Fitting a nanobody to a charged helical surface

How does a binder grip a surface where acidic and basic side chains surround a single leucine? Charges need partners, while the leucine and the long stems of arginine, lysine and glutamate offer room for nonpolar contact. That is the problem posed by this helical site on a KH domain-containing protein from Toxocara canis.

The target sequence, possibly one domain of the protein: MSCTQVPDAIVGAVLGPKAKTLAEIQHLSGCKVEVHKRGAIAGQGNRLISLTGEADCIRNGRLMIEKVINDEQARRNQQAHHTRGSFL

The starting nanobody: QVQLVESGGGLVQVGGSLRLSCVVSGSISDFYGLGWYRQAPGKRREMVADIFPSGLTDYAGSVKGRFTISRDNAKKTSYLQMNNVKPEDTGVYYCRLFSRSSYWGQGTQVTVSS

Modelled complex:
């Protein structure tokens, strides 16, 4: 089992609509992925995510989570740039 | 295609230090993990260390506190700093790139002598 933390503001990207993104991560990685409730860690604005499975499966699952977070951050950056560009 | 080239292997005395490098070249997306594995004669290849795009690291228990993995994303390079080496650290060290699939280097020999 491996654990990581993700900021509350971003954890929605890991879940996706109706938790479909989370389900895809579990299916493709082959490991169980659990996003814990707020308060599972001392309420610091982060959500605990646990990964359970074989080492290679956990490694793949973690990489997929990092990719989802990275893509969401890039999308938010791109949206801000387009909004400013429209002003011109 | 993706190519991984290890360097820095060689002979090192017990208690000494050695630094391995792995340079990634070729066509790959910019989102991948890097790792180091090793294989001693007659044994299975085992994980030594991993480093993720975020900078998060993971280590085998036998090397924790002695080895440090790092990466330089601009140079597409992974490093393994090996300190306080022991005879059981002897083996061929392989660089691994992991994404949807894994890519491996050809390996570099590390021999710890007393």
């Amino acid at each position: 089992m491996s654990c990581t933390q993700v900021p509350d503001a971003i954890v929605g990207a890991v879940l996706g609509p109706k938790a479909k993104t989370l389900a895809e991560i579990q299916h493709l990685s082959g490991c169980k992925v659990e996003v814990h409730k707020r308060g599972a860690i001392a309420g610091q604005g982060n959500r605990l995510i646990s990964l359970t499975g074989e080492a290679d499966c956990i490694r793949n699952g973690r990489l997929m989570i990092e990719k989802v977070i990275n893509d969401e951050q890039a999308r938010r950056n791109q949206q801000a740039h387009h909004t400013r560009g429209s002003f011109l | 295609q993706v190519q991984l080239v290890e360097s820095g292997g060689g002979l090192v005395q017990v208690g000494g230090s050695l630094r391995l490098s792995c340079v990634v070249s070729g066509s790959i997306s910019d989102f991948y993990g890097l790792g180091w594995y090793r294989q001693a004669p007659g044994k299975r290849r085992e994980m030594v260390a991993d480093i993720f795009p975020s900078g998060l690291t993971d280590y085998a228990g036998s090397v924790k506190g002695r080895f440090t993995i790092s990466r330089d994303n601009a140079k597409k390079t992974s490093y393994l700093q090996m300190n306080n080496v022991k005879p059981e650290d002897t083996g061929v060290y392989y660089c691994r790139l992991f994404s949807r699939s894994s890519y491996w280097g050809q390996g570099t020999q590390v021999t710890v002598s007393s």

Every structure and outcome here is a computed prediction, unverified by measurement. Numbering runs sequentially along each chain, with no antibody scheme.

At the start, the binder's Phe31, Phe52, Pro53, Leu56 and Phe98 supply the packing. Its Tyr37 and Asp50 pair with target Arg59, its Ser54 with target Glu66, and its Arg96 with target Asp56. Each round mutates the baseline, the best nanobody so far.

Round 1. Q: Tyrosine in place of Phe31, lysine in place of Pro53 and proline in place of Ser54: gain, loss or wash? A: A large predicted loss, with no reliable placement on the target. In the baseline, Phe31 lies against target Leu63, Glu66, Lys67 and Asn70, Pro53 meets Leu63, and Ser54 hydrogen-bonds to Glu66. Proline lacks serine's hydroxyl and backbone NH, a plausible cost, though the mutations cannot be judged separately.

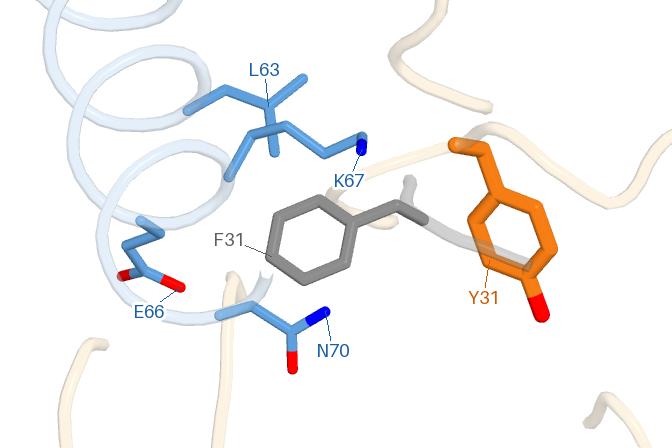
Tyrosine in place of Phe31, overlaid on the baseline pose near target Leu63, Glu66, Lys67 and Asn70, with old side chains gray, new ones orange and target residues blue. Throughout, dashed lines are the polar contacts of just the one model drawn; some don't hold up in repeat predictions, and the text doesn't count them.

Round 2. Q: Should leucine in place of Phe52 make binding poorer or better? A: Much poorer binding is expected. This CDR2 ring spans target Arg59, Arg62, Leu63 and Glu66, whereas leucine reaches only Arg62 and Glu66. Binder Asp50 and Leu56 also lose packing, although Phe98 picks up target Leu63. A broad, flat side chain probably covers this patch better.

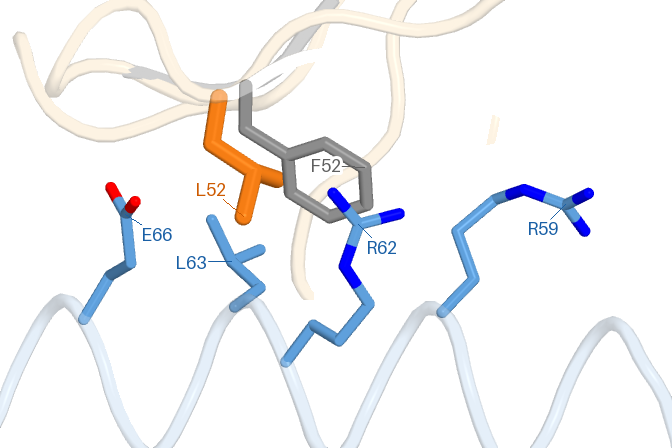
Leucine in place of Phe52, with target Arg59, Arg62, Leu63 and Glu66.

Round 3. Q: Would we welcome or regret aspartate in place of Ser29, leucine in place of Phe31 and isoleucine in place of Ser99? A: Probably regret it: predicted binding is far worse, and the docking is uncertain. Ser29 has no lasting contact and Ser99 only grazes target Asn60 and Leu63. That makes the well-packed Phe31 a suspect, but this round cannot isolate it.

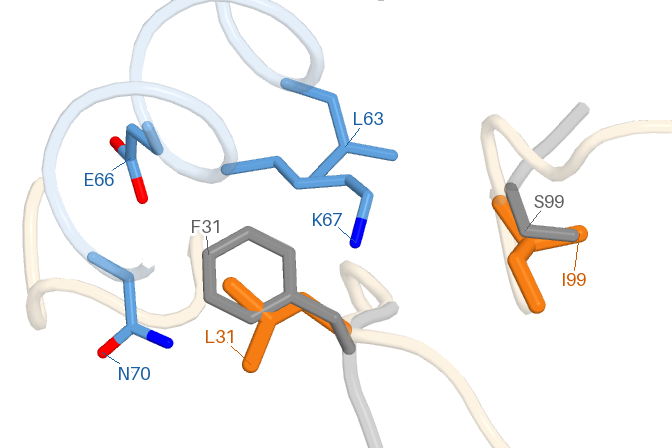
Leucine in place of Phe31 and isoleucine in place of Ser99, with target Leu63, Glu66, Lys67 and Asn70.

Round 4. Q: Does leucine in place of Phe31, alone, affect binding? A: It seems to: predicted binding weakens. Leucine keeps target Lys67 and Asn70 but gives up Leu63 and Glu66, suggesting that this CDR1 position needs the ring's reach. The loss is milder than in round 3, so the other mutations there probably added to the damage.

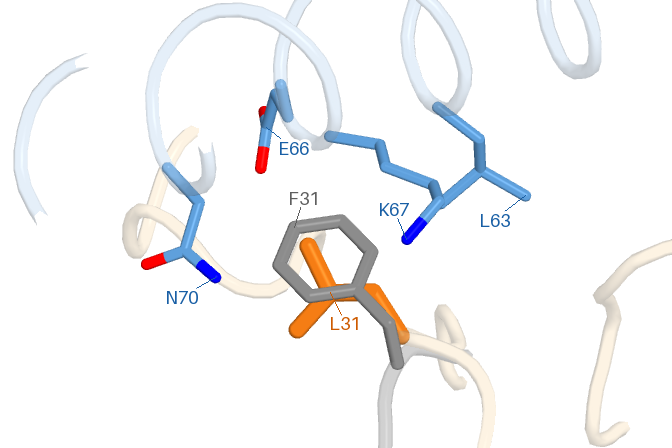
Leucine in place of Phe31, with target Leu63, Glu66, Lys67 and Asn70.

Round 5. Q: Tighter or looser with tyrosine in place of Phe52, lysine in place of Ser54 and glutamine in place of Phe98? A: Far looser, the model predicts, and it finds no convincing pose. Tyrosine preserves a ring, but lysine removes the small hydroxyl beside target Glu66, and glutamine removes the aromatic face against target Arg59. We cannot divide the blame.

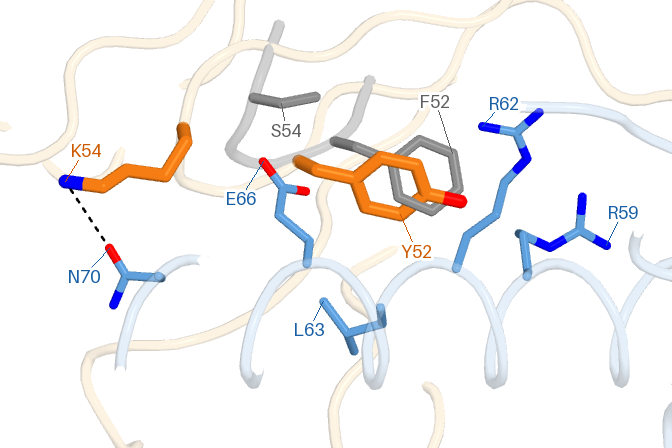
Tyrosine in place of Phe52 and lysine in place of Ser54, with target Arg59, Arg62, Leu63, Glu66 and Asn70.

Round 6. Q: What is the likely effect of histidine in place of Ser54? A: Likely a large loss in binding, with no dependable pose. Ser54 hydrogen-bonds to target Glu66 through both backbone and side chain. Histidine can form hydrogen bonds too, but its bulk may not suit such close geometry.

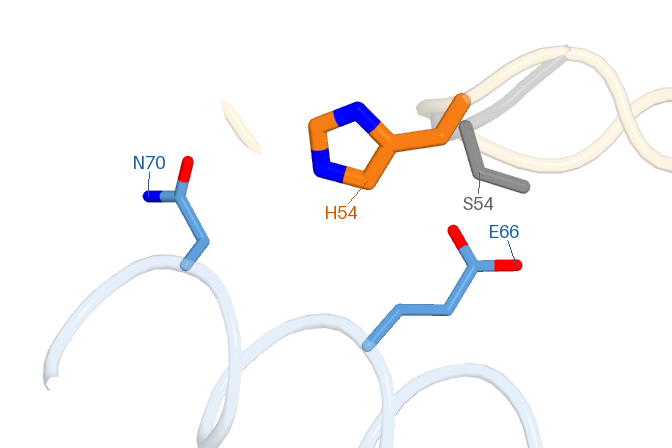
Histidine in place of Ser54, overlaid on the baseline pose near target Glu66 and Asn70.

Round 7. Q: A quick check on tyrosine in place of Pro53: gain, loss or wash? A: A large computed loss, leaving the placement unresolved. Proline rests on target Leu63 and restricts the CDR2 backbone. Tyrosine may crowd that spot or loosen the loop that presents its neighbours.

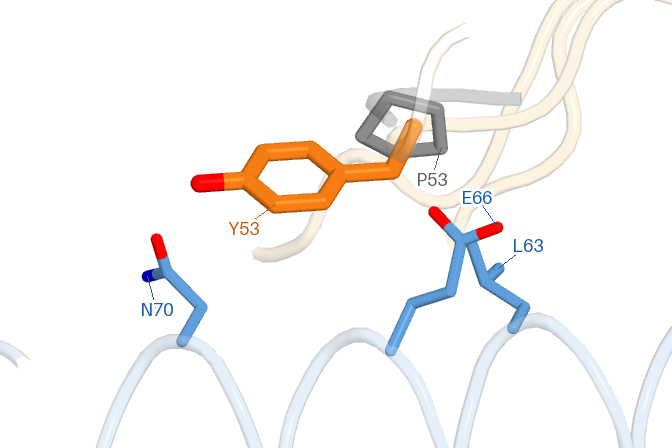
Tyrosine in place of Pro53, overlaid on the baseline pose near target Leu63, Glu66 and Asn70.

Round 8. Q: Might leucine in place of Tyr32 change binding? A: Yes, far poorer binding is expected, and no trustworthy pose emerges. Tyr32 only brushes target Leu63, so its contacts do not explain this. Perhaps it supports the shape of CDR1.

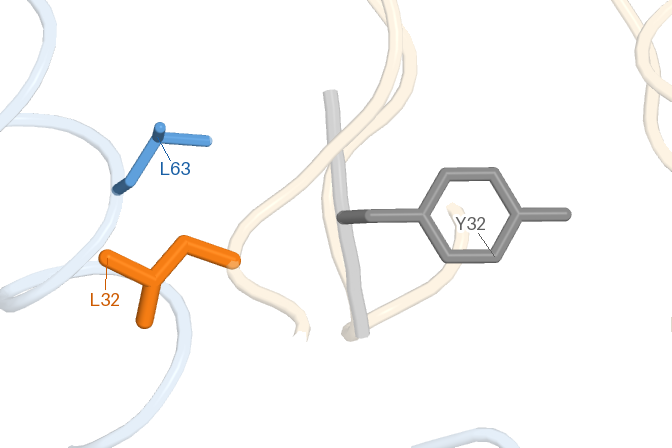
Leucine in place of Tyr32, with target Leu63.

Round 9. Q: Would we welcome or regret leucine in place of Gly33? A: Welcome it: predicted binding improves. Glycine hardly reaches target Leu63, while leucine settles against target Arg59, and binder Phe98 gains contact with target Asp56 and Asn60. Binder Phe31 lets go of Leu63, and Asp50 stops packing against Arg59 but keeps their salt bridge. Leucine plausibly fills vacant space beside the arginine. This variant becomes the baseline.

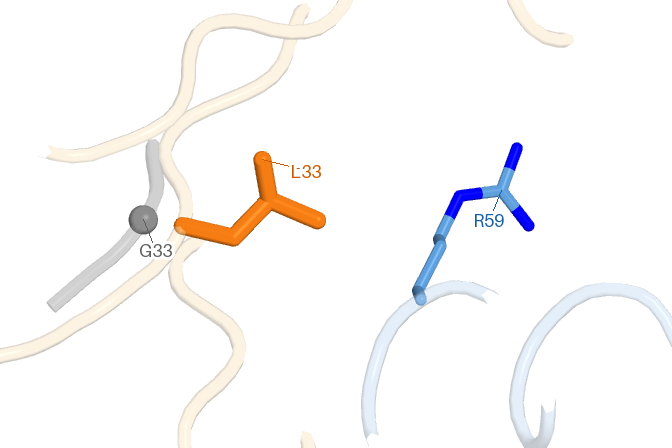
Leucine in place of Gly33, with target Arg59.

Round 10. Q: Does tyrosine in place of Leu56 affect binding? A: It seems to: predicted binding weakens sharply, and the model cannot place the binder with confidence. The leucine, in CDR2, lies against target Arg62. Aromatic rings often suit arginine, so the contacts offer no clear explanation.

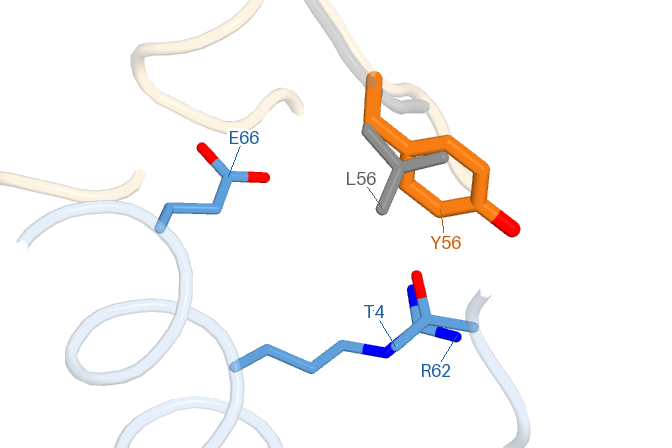
Tyrosine in place of Leu56, overlaid on the baseline pose near target Thr4, Arg62 and Glu66.

Round 11. Q: Tighter or looser with leucine in place of Asp50, arginine in place of Pro53 and proline in place of Ser54? A: Much looser by prediction, with no settled pose. These mutations remove the acid paired with target Arg59, the proline against target Leu63 and the serine bonded to target Glu66. Any of them could matter.

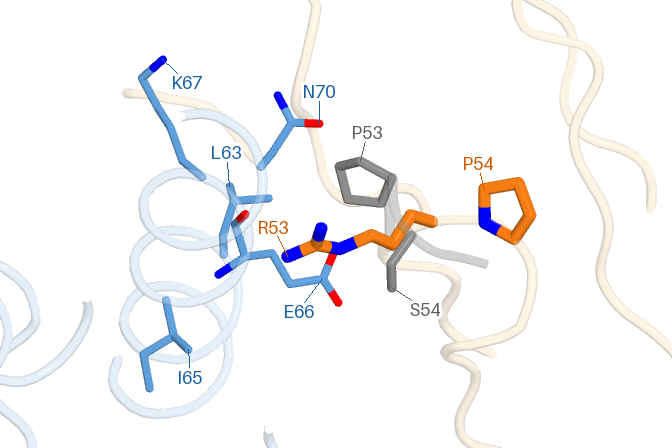
Arginine in place of Pro53 and proline in place of Ser54, overlaid on the baseline pose near target Leu63, Glu66, Lys67 and Asn70.

Round 12. Q: What is the likely effect of leucine in place of Phe52, now that the binder carries Leu33? A: Likely a large loss again. Here the ring covers target Arg62, Leu63 and Glu66, and leucine drops Arg62. Binder Leu33 and Phe98 gain contact with Leu63 without making up the difference. In both backgrounds, leucine covers less of the helix.

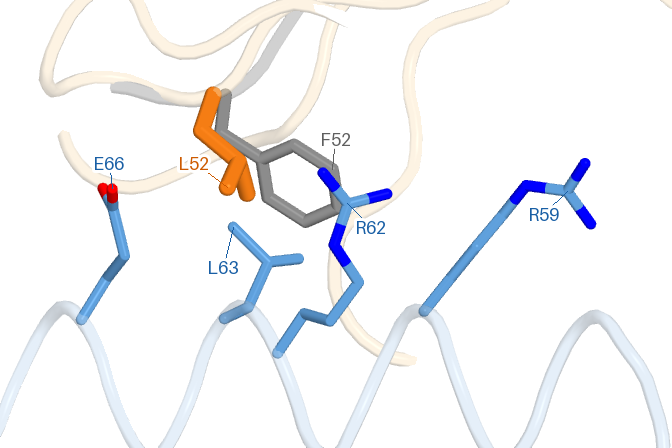
Leucine in place of Phe52, with target Arg59, Arg62, Leu63 and Glu66.

Round 13. Q: Leucine in place of Phe31, tyrosine in place of Leu33 and glutamate in place of Phe98: gain, loss or wash? A: A heavy predicted loss, with the docking in doubt. Leucine at 31 has already cost something alone, and tyrosine may crowd target Arg59. Glutamate could pair with that arginine, but it replaces a CDR3 ring that also meets target Asp56, which would repel it. The separate contributions are unknown.

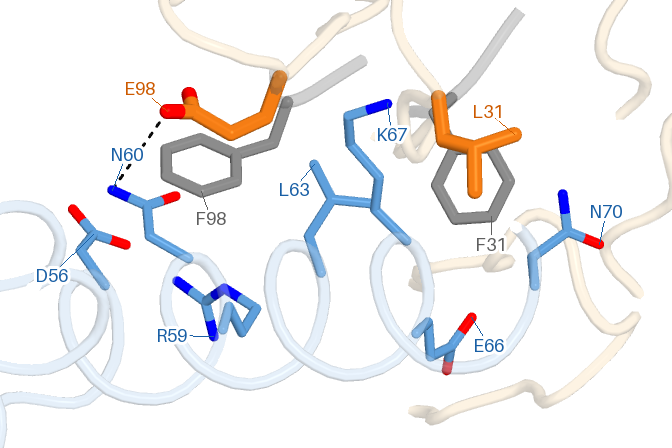
Leucine in place of Phe31 and glutamate in place of Phe98, with target Asp56, Arg59, Asn60, Leu63, Glu66, Lys67 and Asn70.

Round 14. Q: Should leucine in place of Phe31, serine in place of Tyr32 and isoleucine in place of Phe98 make binding poorer or better? A: Much poorer binding is expected, without a credible pose. The binder loses rings against target Glu66, Lys67 and Asn70 at one end of the site and Asp56, Arg59 and Asn60 at the other. Smaller side chains may cover too little, though no single mutation can be blamed.

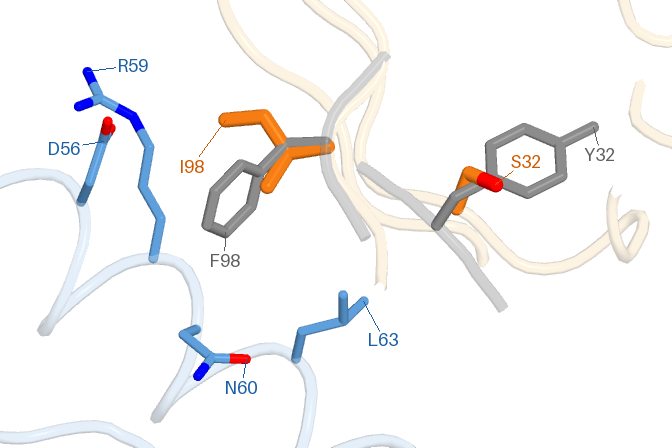
Isoleucine in place of Phe98 and serine in place of Tyr32, overlaid on the baseline pose near target Asp56, Arg59, Asn60 and Leu63.

Round 15. Q: Would we welcome or regret tyrosine in place of Phe52, tryptophan in place of Leu56 and glutamate in place of Ser99? A: Welcome it: binding is predicted to improve. Tyr52 retains target Arg62, Leu63 and Glu66, Trp56 retains Arg62, and Glu99 merely skims Leu63. With contacts so similar, the cause is unclear. Tryptophan may offer the arginine a broader face, yet tyrosine alone at 56 fared badly, and no mutation here earns individual credit. All three enter the baseline.

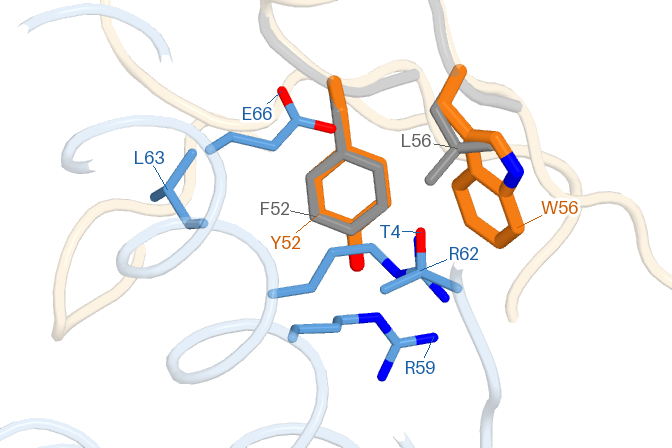
Tyrosine in place of Phe52 and tryptophan in place of Leu56, with target Thr4, Arg59, Arg62, Leu63 and Glu66.

Round 16. Q: Does aspartate in place of Tyr32 affect binding? A: It seems to: predicted binding weakens. Both residues only graze target Leu63, and binder Leu33 and Phe98 actually gain contact with it. As in round 8, contacts do not account for the loss, and a supporting role for the tyrosine remains a guess.

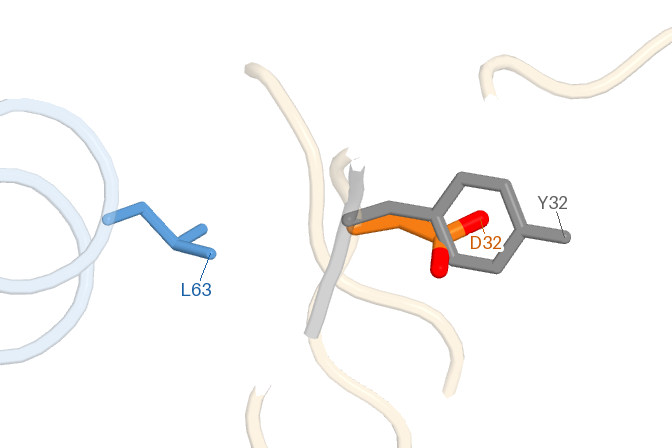
Aspartate in place of Tyr32, with target Leu63.

The best design is therefore the round 15 nanobody, carrying Leu33, Tyr52, Trp56 and Glu99. Its interface is modelled with confidence, and it is predicted to bind far better than the start.

Its sequence: QVQLVESGGGLVQVGGSLRLSCVVSGSISDFYLLGWYRQAPGKRREMVADIYPSGWTDYAGSVKGRFTISRDNAKKTSYLQMNNVKPEDTGVYYCRLFERSSYWGQGTQVTVSS

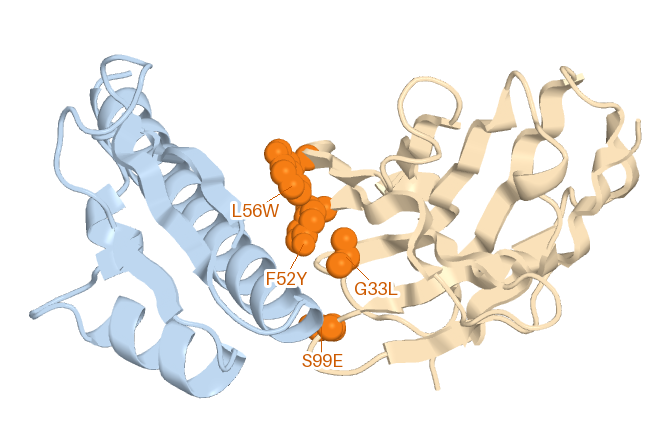
The final complex, with the target pale blue, the binder pale orange and side chains that differ from the start as orange spheres.

So what does this target want? The predictions favor broad packing across its charged side chains. On the binder, that means Phe31 against target Glu66, Lys67 and Asn70, an aromatic at 52 over Arg62, Leu63 and Glu66, and Leu33 against Arg59. The best design also sets Phe98 across target Asp56, Arg59 and Asn60, and Trp56 against Arg62, although neither position's residue is shown to be responsible by itself.

The predictions also favor keeping the binder's Pro53 against target Leu63, its small Ser54 bonded to Glu66, and Tyr32 despite its slight contact. Binder Tyr37 and Asp50 partner target Arg59, and binder Arg96 pairs with target Asp56 while sitting near the like-charged Arg59, but none of these is varied alone. Avoid leucine at 31 or 52, bulky rings at 53 or 54, and the assumption that any aromatic will do at 56.